Engineer: The target is a BolA family protein: MDAEDVEALIEAGIEDCEATVTHPRGTHDEDHLAAVVVSPAFEGKSLVAQHQLVYDALGDHMTTDIHALELKTYTPDEYEPR

The starting antibody Fv, with heavy (HC) and light (LC) chains each numbered sequentially, is: VH: QVQLQESGPGLVKPSETLSLTCTVSGFSYYVLKLHWVRQAPGKGLEWLGVIKLDGSAKYNTPFTSRLTISVDTSKNQFSLKLSSVTAADTAVYYCARLISSDNEHWGQGTLVTVSS VL: EIVLTQSPDFQSVTPKEKVTITCRASQSVSFNLHWYQQKPDQSPKLLIKHISTLVSGIPSRFSGSGSGTDFTLTINSLEAEDAATYYCQQRHSSPYTFGQGTKLEIK

This is the structural model for those sequences.
């Protein structure tokens, strides 16, 4: 399951969501992923609750295809342009 | 709201390089990925590629040798260069933020004509 | 590459009629099938995401259905403003592809 597939699952499962997924340990380690996820669905939620929305969007893939997922979750207002 | 605006020359000579810029503005939040799509006059939509903020890009297969998509995060600008153009590259070029929501945004498009 | 084939290419329709546009994929696209509306001289507008989910602000007369390789866009009671070209799109695998389009005109 590549980064684009994971992005699509996250974006499908979370309202008004944009996700970017990378291989922080190189493309040879397809099971170790990092995600930046931005959505208004995170407003008013604890960090744990925000991450749970991402895990819920990934469903069974969190137990079968993804061994490590580093998450950074943001509301739109929290995400700073560079 | 996020706004996307394409800019660049409307006329390019055959064999030269088509160069376009997509400028992202607005106050909502930063665009993490940007797509380029084109449409030849009277024809359908053709996806060209996507770029992420880390500079990684994917291209549609016919364009892998001629197309470069890039990003300058300090300017909120995304760029497209298509080399060795022919009349077949005449099209309206769009930049787009393709996400699953009512916040999907497309630029207005810019017509590029390839003509001697 | 996943080829999307729409049917029909063109249809002239009377207001208030039900319109059905089909999209067939050369291989499964899972949930990643989307529908766009494009009016002359305008950018495409997303109507339906993920087969059947209506985008906010799109009239309820639009609906989507299907699974696997066969998908349908339905307009239950056509209005004059619905005259446009409609495209299906898949985002299941790179390269993303569009159907060839279906042009609807009002009689």

Analyst: Every complex here is a model, and every binding outcome is predicted from those models rather than measured.

Engineer: Describe the binding consequence of LC p.Phe31Trp.

Analyst: Decline, by prediction. In CDR-L1, Phe31 rests against the target's helical Leu9 and Ala12. Tryptophan may be too bulky there, but the variant has no reliable pose to confirm that. The starting sequence remains the working design.

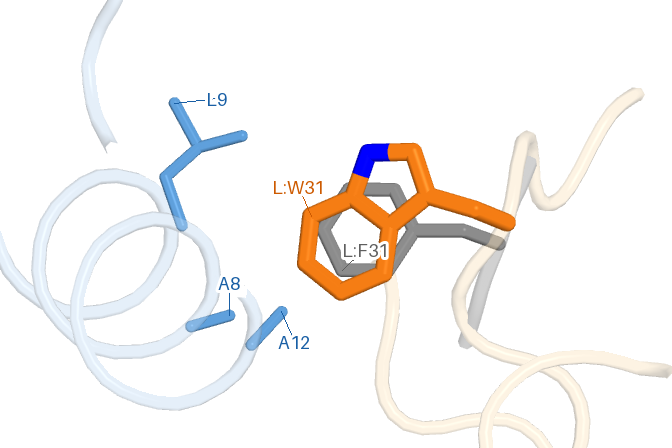
LC p.Phe31Trp beside target Ala8, Leu9 and Ala12, with the old side chain gray, the new one orange and target residues blue. Each close-up shows one of several predicted models, with close polar atoms joined by dashes; the text goes by what most predictions agree on, which may be fewer bonds.

Engineer: Can I order HC p.Arg97Ile with LC p.Tyr96Leu without worrying about losing binding?

Analyst: No, predicted binding drops. Isoleucine cannot keep the salt bridge from HC Arg97 to target Glu18, while LC Tyr96 has no stable contact to lose. I suspect the missing charge, but the substitutions come together and the new pose is uncertain.

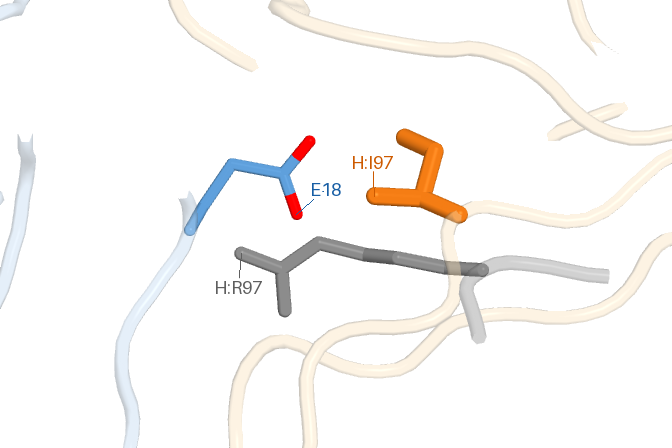
HC p.Arg97Ile beside target Glu18.

Engineer: Is binding lost with HC p.Ser100Thr?

Analyst: No, it's predicted to be preserved. Neither serine nor threonine at this CDR-H3 position engages the target consistently, so the extra methyl seems to add nothing. Serine stays.

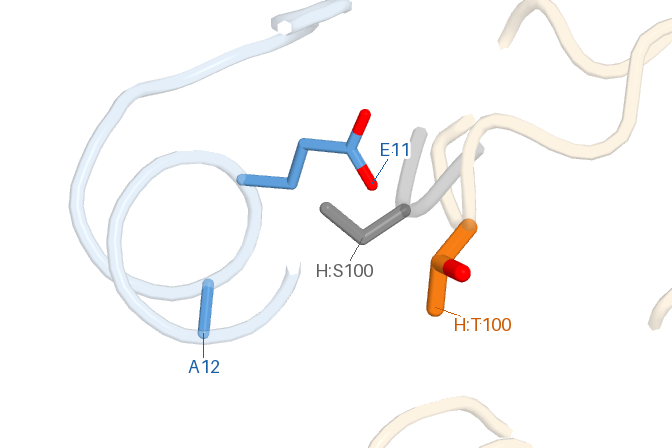
HC p.Ser100Thr near target Glu11 and Ala12.

Engineer: Would I regret ordering HC p.Ser100Asp with LC p.His92Tyr?

Analyst: Not really; computed binding is about unchanged. The aspartate only grazes target Glu11, Ala12 and Asp16, and the tyrosine, like the histidine, just brushes target Asp5. HC Ile99 picks up contact with target Asp16 to no evident benefit, and neither substitution is kept.

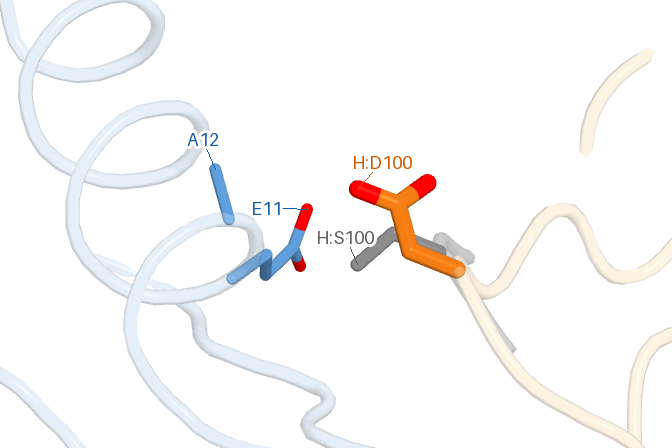
HC p.Ser100Asp near target Glu11 and Ala12.

Engineer: How would you characterise the impact of HC p.Tyr30Phe on the bound state?

Analyst: The modelled bound state is greatly stabilised, and this becomes the working design. Either ring in CDR-H1 only skims target Glu18 and Tyr79, so local contacts don't explain the gain. Elsewhere, HC Ile99 meets target Glu11, while HC Ser100 touches target Ala8 and makes a backbone hydrogen bond to Glu11. HC Ser101 loses its hydrogen bond to target Asp16, and LC Phe31 and His50 leave target Ala12. Removing the hydroxyl may let CDR-H3 settle against the helix.

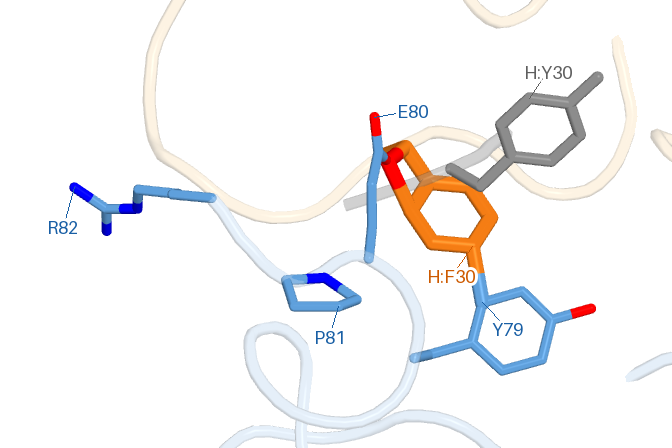
HC p.Tyr30Phe with target Tyr79, Glu80, Pro81 and Arg82.

Engineer: Briefly, what is the consequence of HC p.Phe30Leu?

Analyst: A steep predicted decline. Phenylalanine hardly reaches target Glu18 and Tyr79, yet leucine leaves no dependable pose. Since tyrosine also does worse, I infer that a plain aromatic ring helps shape this loop. Phenylalanine stays.

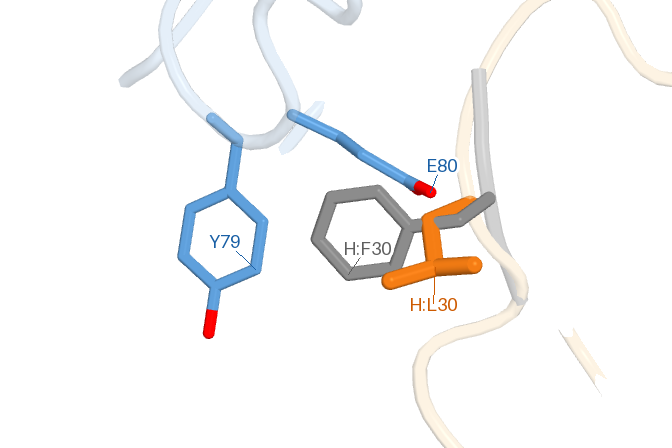
HC p.Phe30Leu laid onto the earlier design's pose, near target Tyr79 and Glu80.

Engineer: Can I order HC p.Lys33Arg without risking binding?

Analyst: Yes, binding is expected to hold steady. Arginine retains lysine's salt bridges to target Glu7 and Glu11, along with the backbone-mediated hydrogen bonds to Glu18 and Ala19. Either positive side chain appears to suit this acidic patch, and the working design keeps lysine.

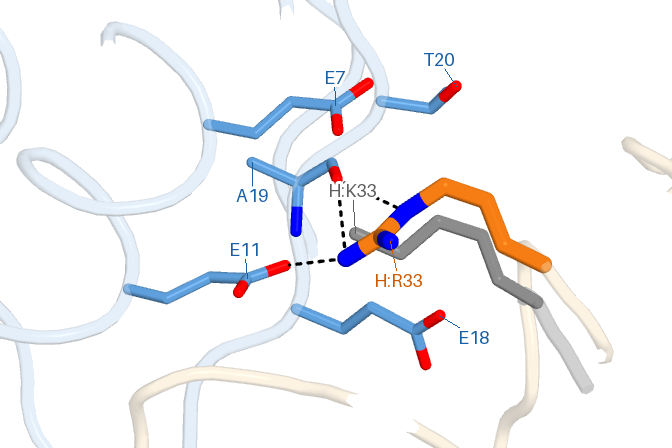
HC p.Lys33Arg among target Glu7, Glu11, Glu18, Ala19 and Thr20.

Engineer: Is binding lost with HC p.Arg97Asn?

Analyst: Yes, predicted binding falls sharply. The salt bridge to target Glu18 gives way to a glancing contact, and HC Asp102 now lies near the similarly charged target Asp16. Arginine probably both anchors CDR-H3 and offsets the negative charge around it, which also fits the isoleucine round. It stays.

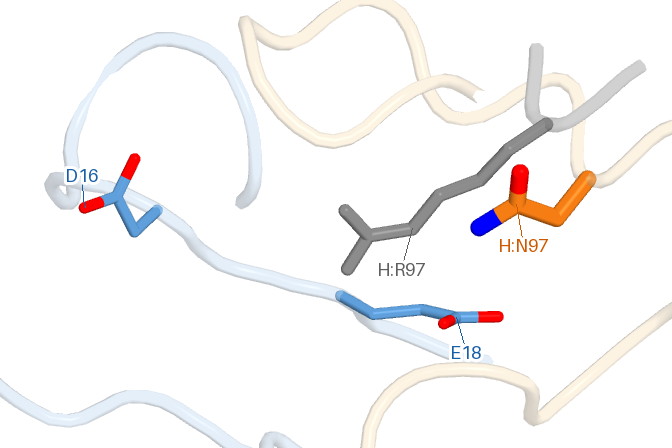
HC p.Arg97Asn beside target Asp16 and Glu18.

Engineer: Is HC p.Lys33Asn something I'd regret ordering?

Analyst: Probably; modelled binding gets worse. Asparagine hydrogen-bonds to target Glu18, Ala19 and Thr20 but gives up the salt bridges to Glu7 and Glu11. With arginine tolerated, this suggests that hydrogen bonds cannot replace the positive charge, so lysine remains.

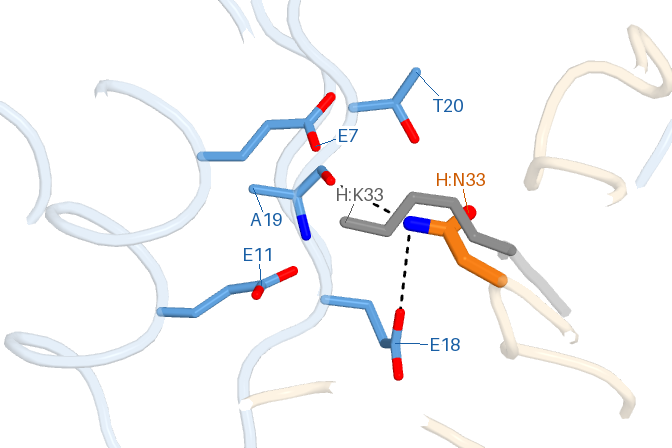
HC p.Lys33Asn among target Glu7, Glu11, Glu18, Ala19 and Thr20.

Engineer: How does LC p.Ser94Thr affect the bound state?

Analyst: It is strongly destabilised in the prediction. Threonine presses against target Glu4, which serine only brushes, and the pose shifts. HC Lys52 and Lys58 gain salt bridges to target Glu4 and Asp2 respectively, but HC Ile99 and Ser100 lose contacts at target Glu11 and Ala8. The added methyl may lever CDR-H3 off the helix, costing more than the new bridges repay. Serine is retained.

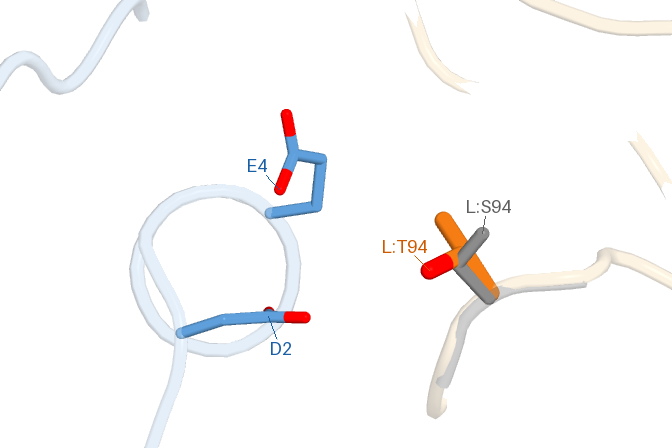
LC p.Ser94Thr near target Asp2 and Glu4, with the old binder laid onto the new pose.

Engineer: Give me a word for HC p.Val31Lys together with HC p.Ser100Met.

Analyst: Decline, as computed. Where valine just grazes target Glu18, lysine lies against target Tyr79 and Pro81 and hydrogen-bonds to the backbone of Pro76 and Tyr79. Methionine adds contact with target Ala12 but lacks serine's backbone hydrogen bond to Glu11. HC Leu32 also loses its backbone bond to target Glu18. This round alone cannot apportion blame, and neither substitution carries forward.

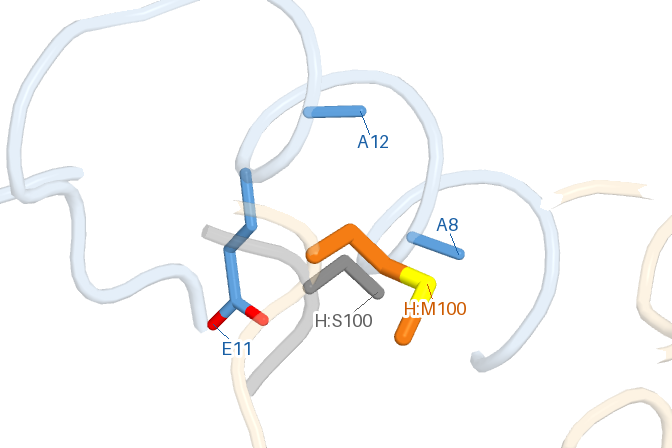
HC p.Ser100Met beside target Ala8, Glu11 and Ala12.

Engineer: Can I order HC p.Val31Lys by itself without losing binding?

Analyst: No, binding is again predicted to drop. Lysine still reaches target Tyr79 and Pro81, and HC Leu32 again loses its backbone bond to target Glu18 and its contacts with Thr20 and Val38. Lysine alone is enough to do harm, perhaps by pulling its neighbour off the target's strands. It is set aside.

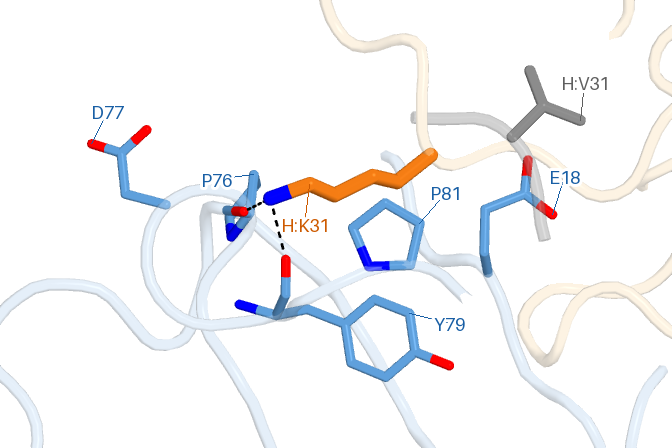
HC p.Val31Lys with target Glu18, Pro76, Asp77, Tyr79 and Pro81.

Engineer: Is binding lost with HC p.Val31Pro plus HC p.Ile99Thr?

Analyst: No, predicted binding improves, and both join the working design. Proline, like valine, scarcely meets target Glu18; threonine keeps isoleucine's contact with Glu18 but not its packing against Glu11. The gains appear at HC Tyr29, which now leans on target Glu18 and hydrogen-bonds to the backbone of Asp16 and Glu18. Proline might stiffen CDR-H1 in a helpful shape, but neither substitution can be credited alone.

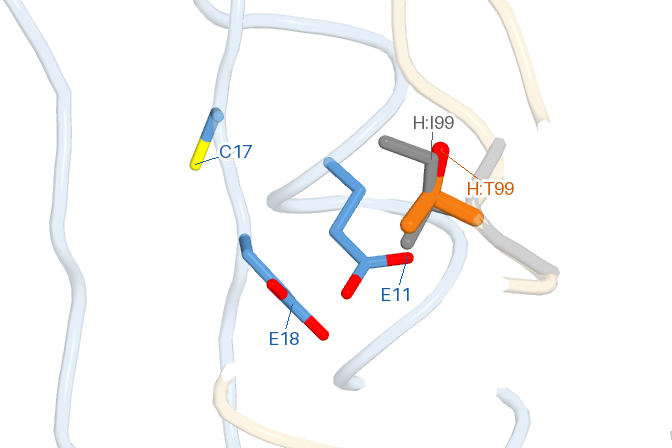
HC p.Ile99Thr beside target Glu11, Cys17 and Glu18.

Engineer: Would I regret LC p.Phe31Ile, binding-wise?

Analyst: Probably; computed binding weakens. In the working design the ring spans target Asp5, Ala8 and Leu9, whereas isoleucine reaches only Leu9. With tryptophan also doing worse, phenylalanine seems to match this helix face in size and shape, and it stays.

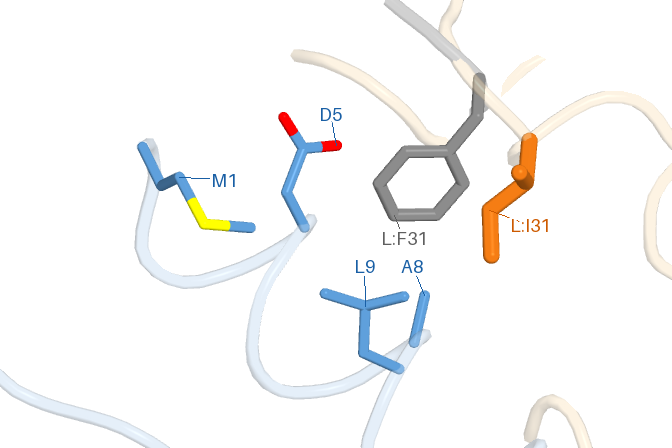
LC p.Phe31Ile with target Met1, Asp5, Ala8 and Leu9.

Engineer: What do HC p.Lys33Asn and LC p.His50Phe together do to the bound state?

Analyst: They destabilise it in the model. Phenylalanine extends histidine's contact with target Ala8 to Leu9 and Ala12. However, asparagine trades lysine's whole network, salt bridges included, for a hydrogen bond to the target's Cys17 backbone, and the binder moves. The earlier asparagine round points to the lost charge, leaving phenylalanine's own effect unknown. Both are dropped.

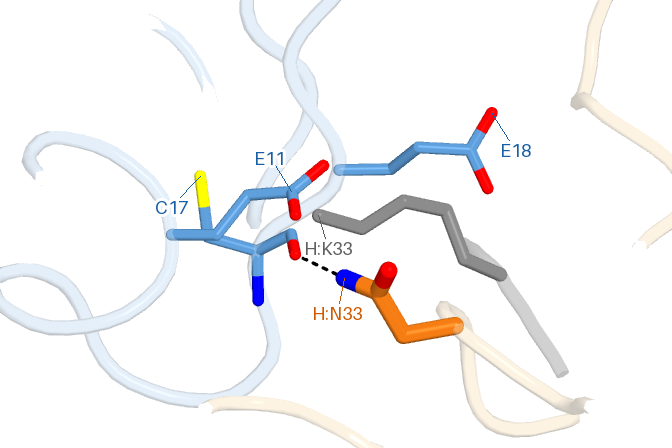
HC p.Lys33Asn near target Glu11, Cys17 and Glu18, with the old binder laid onto the new pose.

Engineer: Sum up HC p.Lys52Tyr.

Analyst: Improvement, by prediction, and it is kept. In CDR-H2, tyrosine preserves contact with target Thr20 while giving up lysine's salt bridge to Glu7 and hydrogen bond to the Val21 backbone. Elsewhere, HC Ser28 hydrogen-bonds to target Asp16, HC Tyr29 bonds to the target's Val38 backbone, and HC Arg97 adds a salt bridge to target Asp16. The benefit may therefore be indirect, through better seating of the other loops.

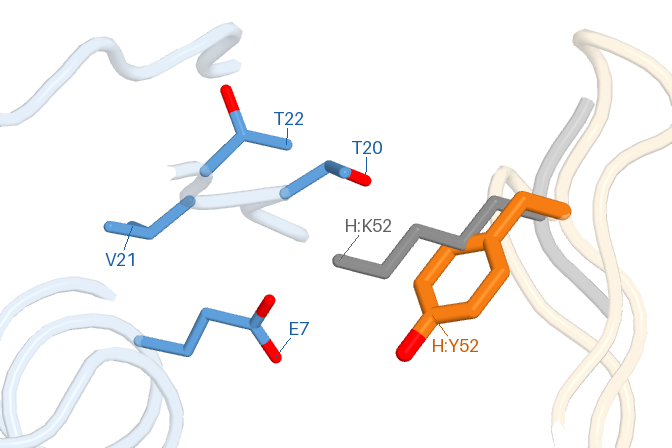
HC p.Lys52Tyr beside target Glu7, Thr20, Val21 and Thr22.

Engineer: Which design comes out best overall?

Analyst: The one carrying HC p.Tyr30Phe, p.Val31Pro, p.Lys52Tyr and p.Ile99Thr, with LC unchanged. It is predicted to bind far better than the start, and its interface is modelled with confidence.

Its sequence is: VH: QVQLQESGPGLVKPSETLSLTCTVSGFSYFPLKLHWVRQAPGKGLEWLGVIYLDGSAKYNTPFTSRLTISVDTSKNQFSLKLSSVTAADTAVYYCARLTSSDNEHWGQGTLVTVSS VL: EIVLTQSPDFQSVTPKEKVTITCRASQSVSFNLHWYQQKPDQSPKLLIKHISTLVSGIPSRFSGSGSGTDFTLTINSLEAEDAATYYCQQRHSSPYTFGQGTKLEIK

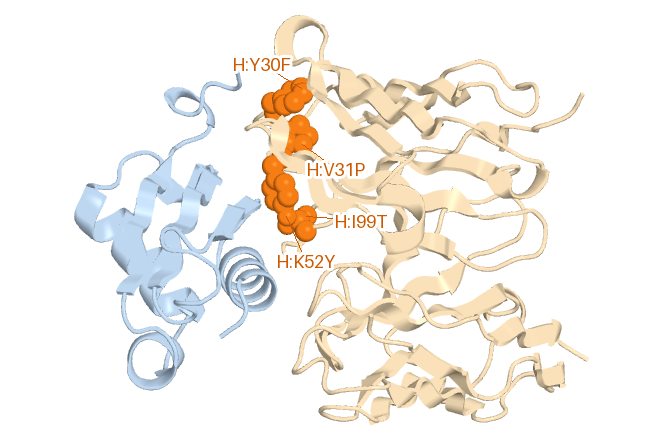
The whole final complex, with the target pale blue, the binder pale orange and side chains that differ from the start as orange spheres.

Engineer: What does this target want from a binder?

Analyst: The predictions favor positive charge at particular spots on its acidic surface: lysine or arginine at HC 33 for target Glu7 and Glu11, and arginine at HC 97 for target Asp16 and Glu18. Not every salt bridge is needed, since tyrosine beats lysine at HC 52.

They also favor CDR-H1 lying along the strand around target Glu18, held by HC Tyr29, Leu32 and Lys33, with phenylalanine at HC 30 and with proline at HC 31 paired with threonine at HC 99. Against the target's helix, they favor phenylalanine at LC 31 and CDR-H3 close to target Ala8 and Glu11.

They argue against neutral replacements at HC 33 or 97, leucine at HC 30, lysine at HC 31, tryptophan or isoleucine at LC 31, and threonine at LC 94. A substitution that gains contacts of its own can still lower predicted binding when it unsettles the heavy-chain loops.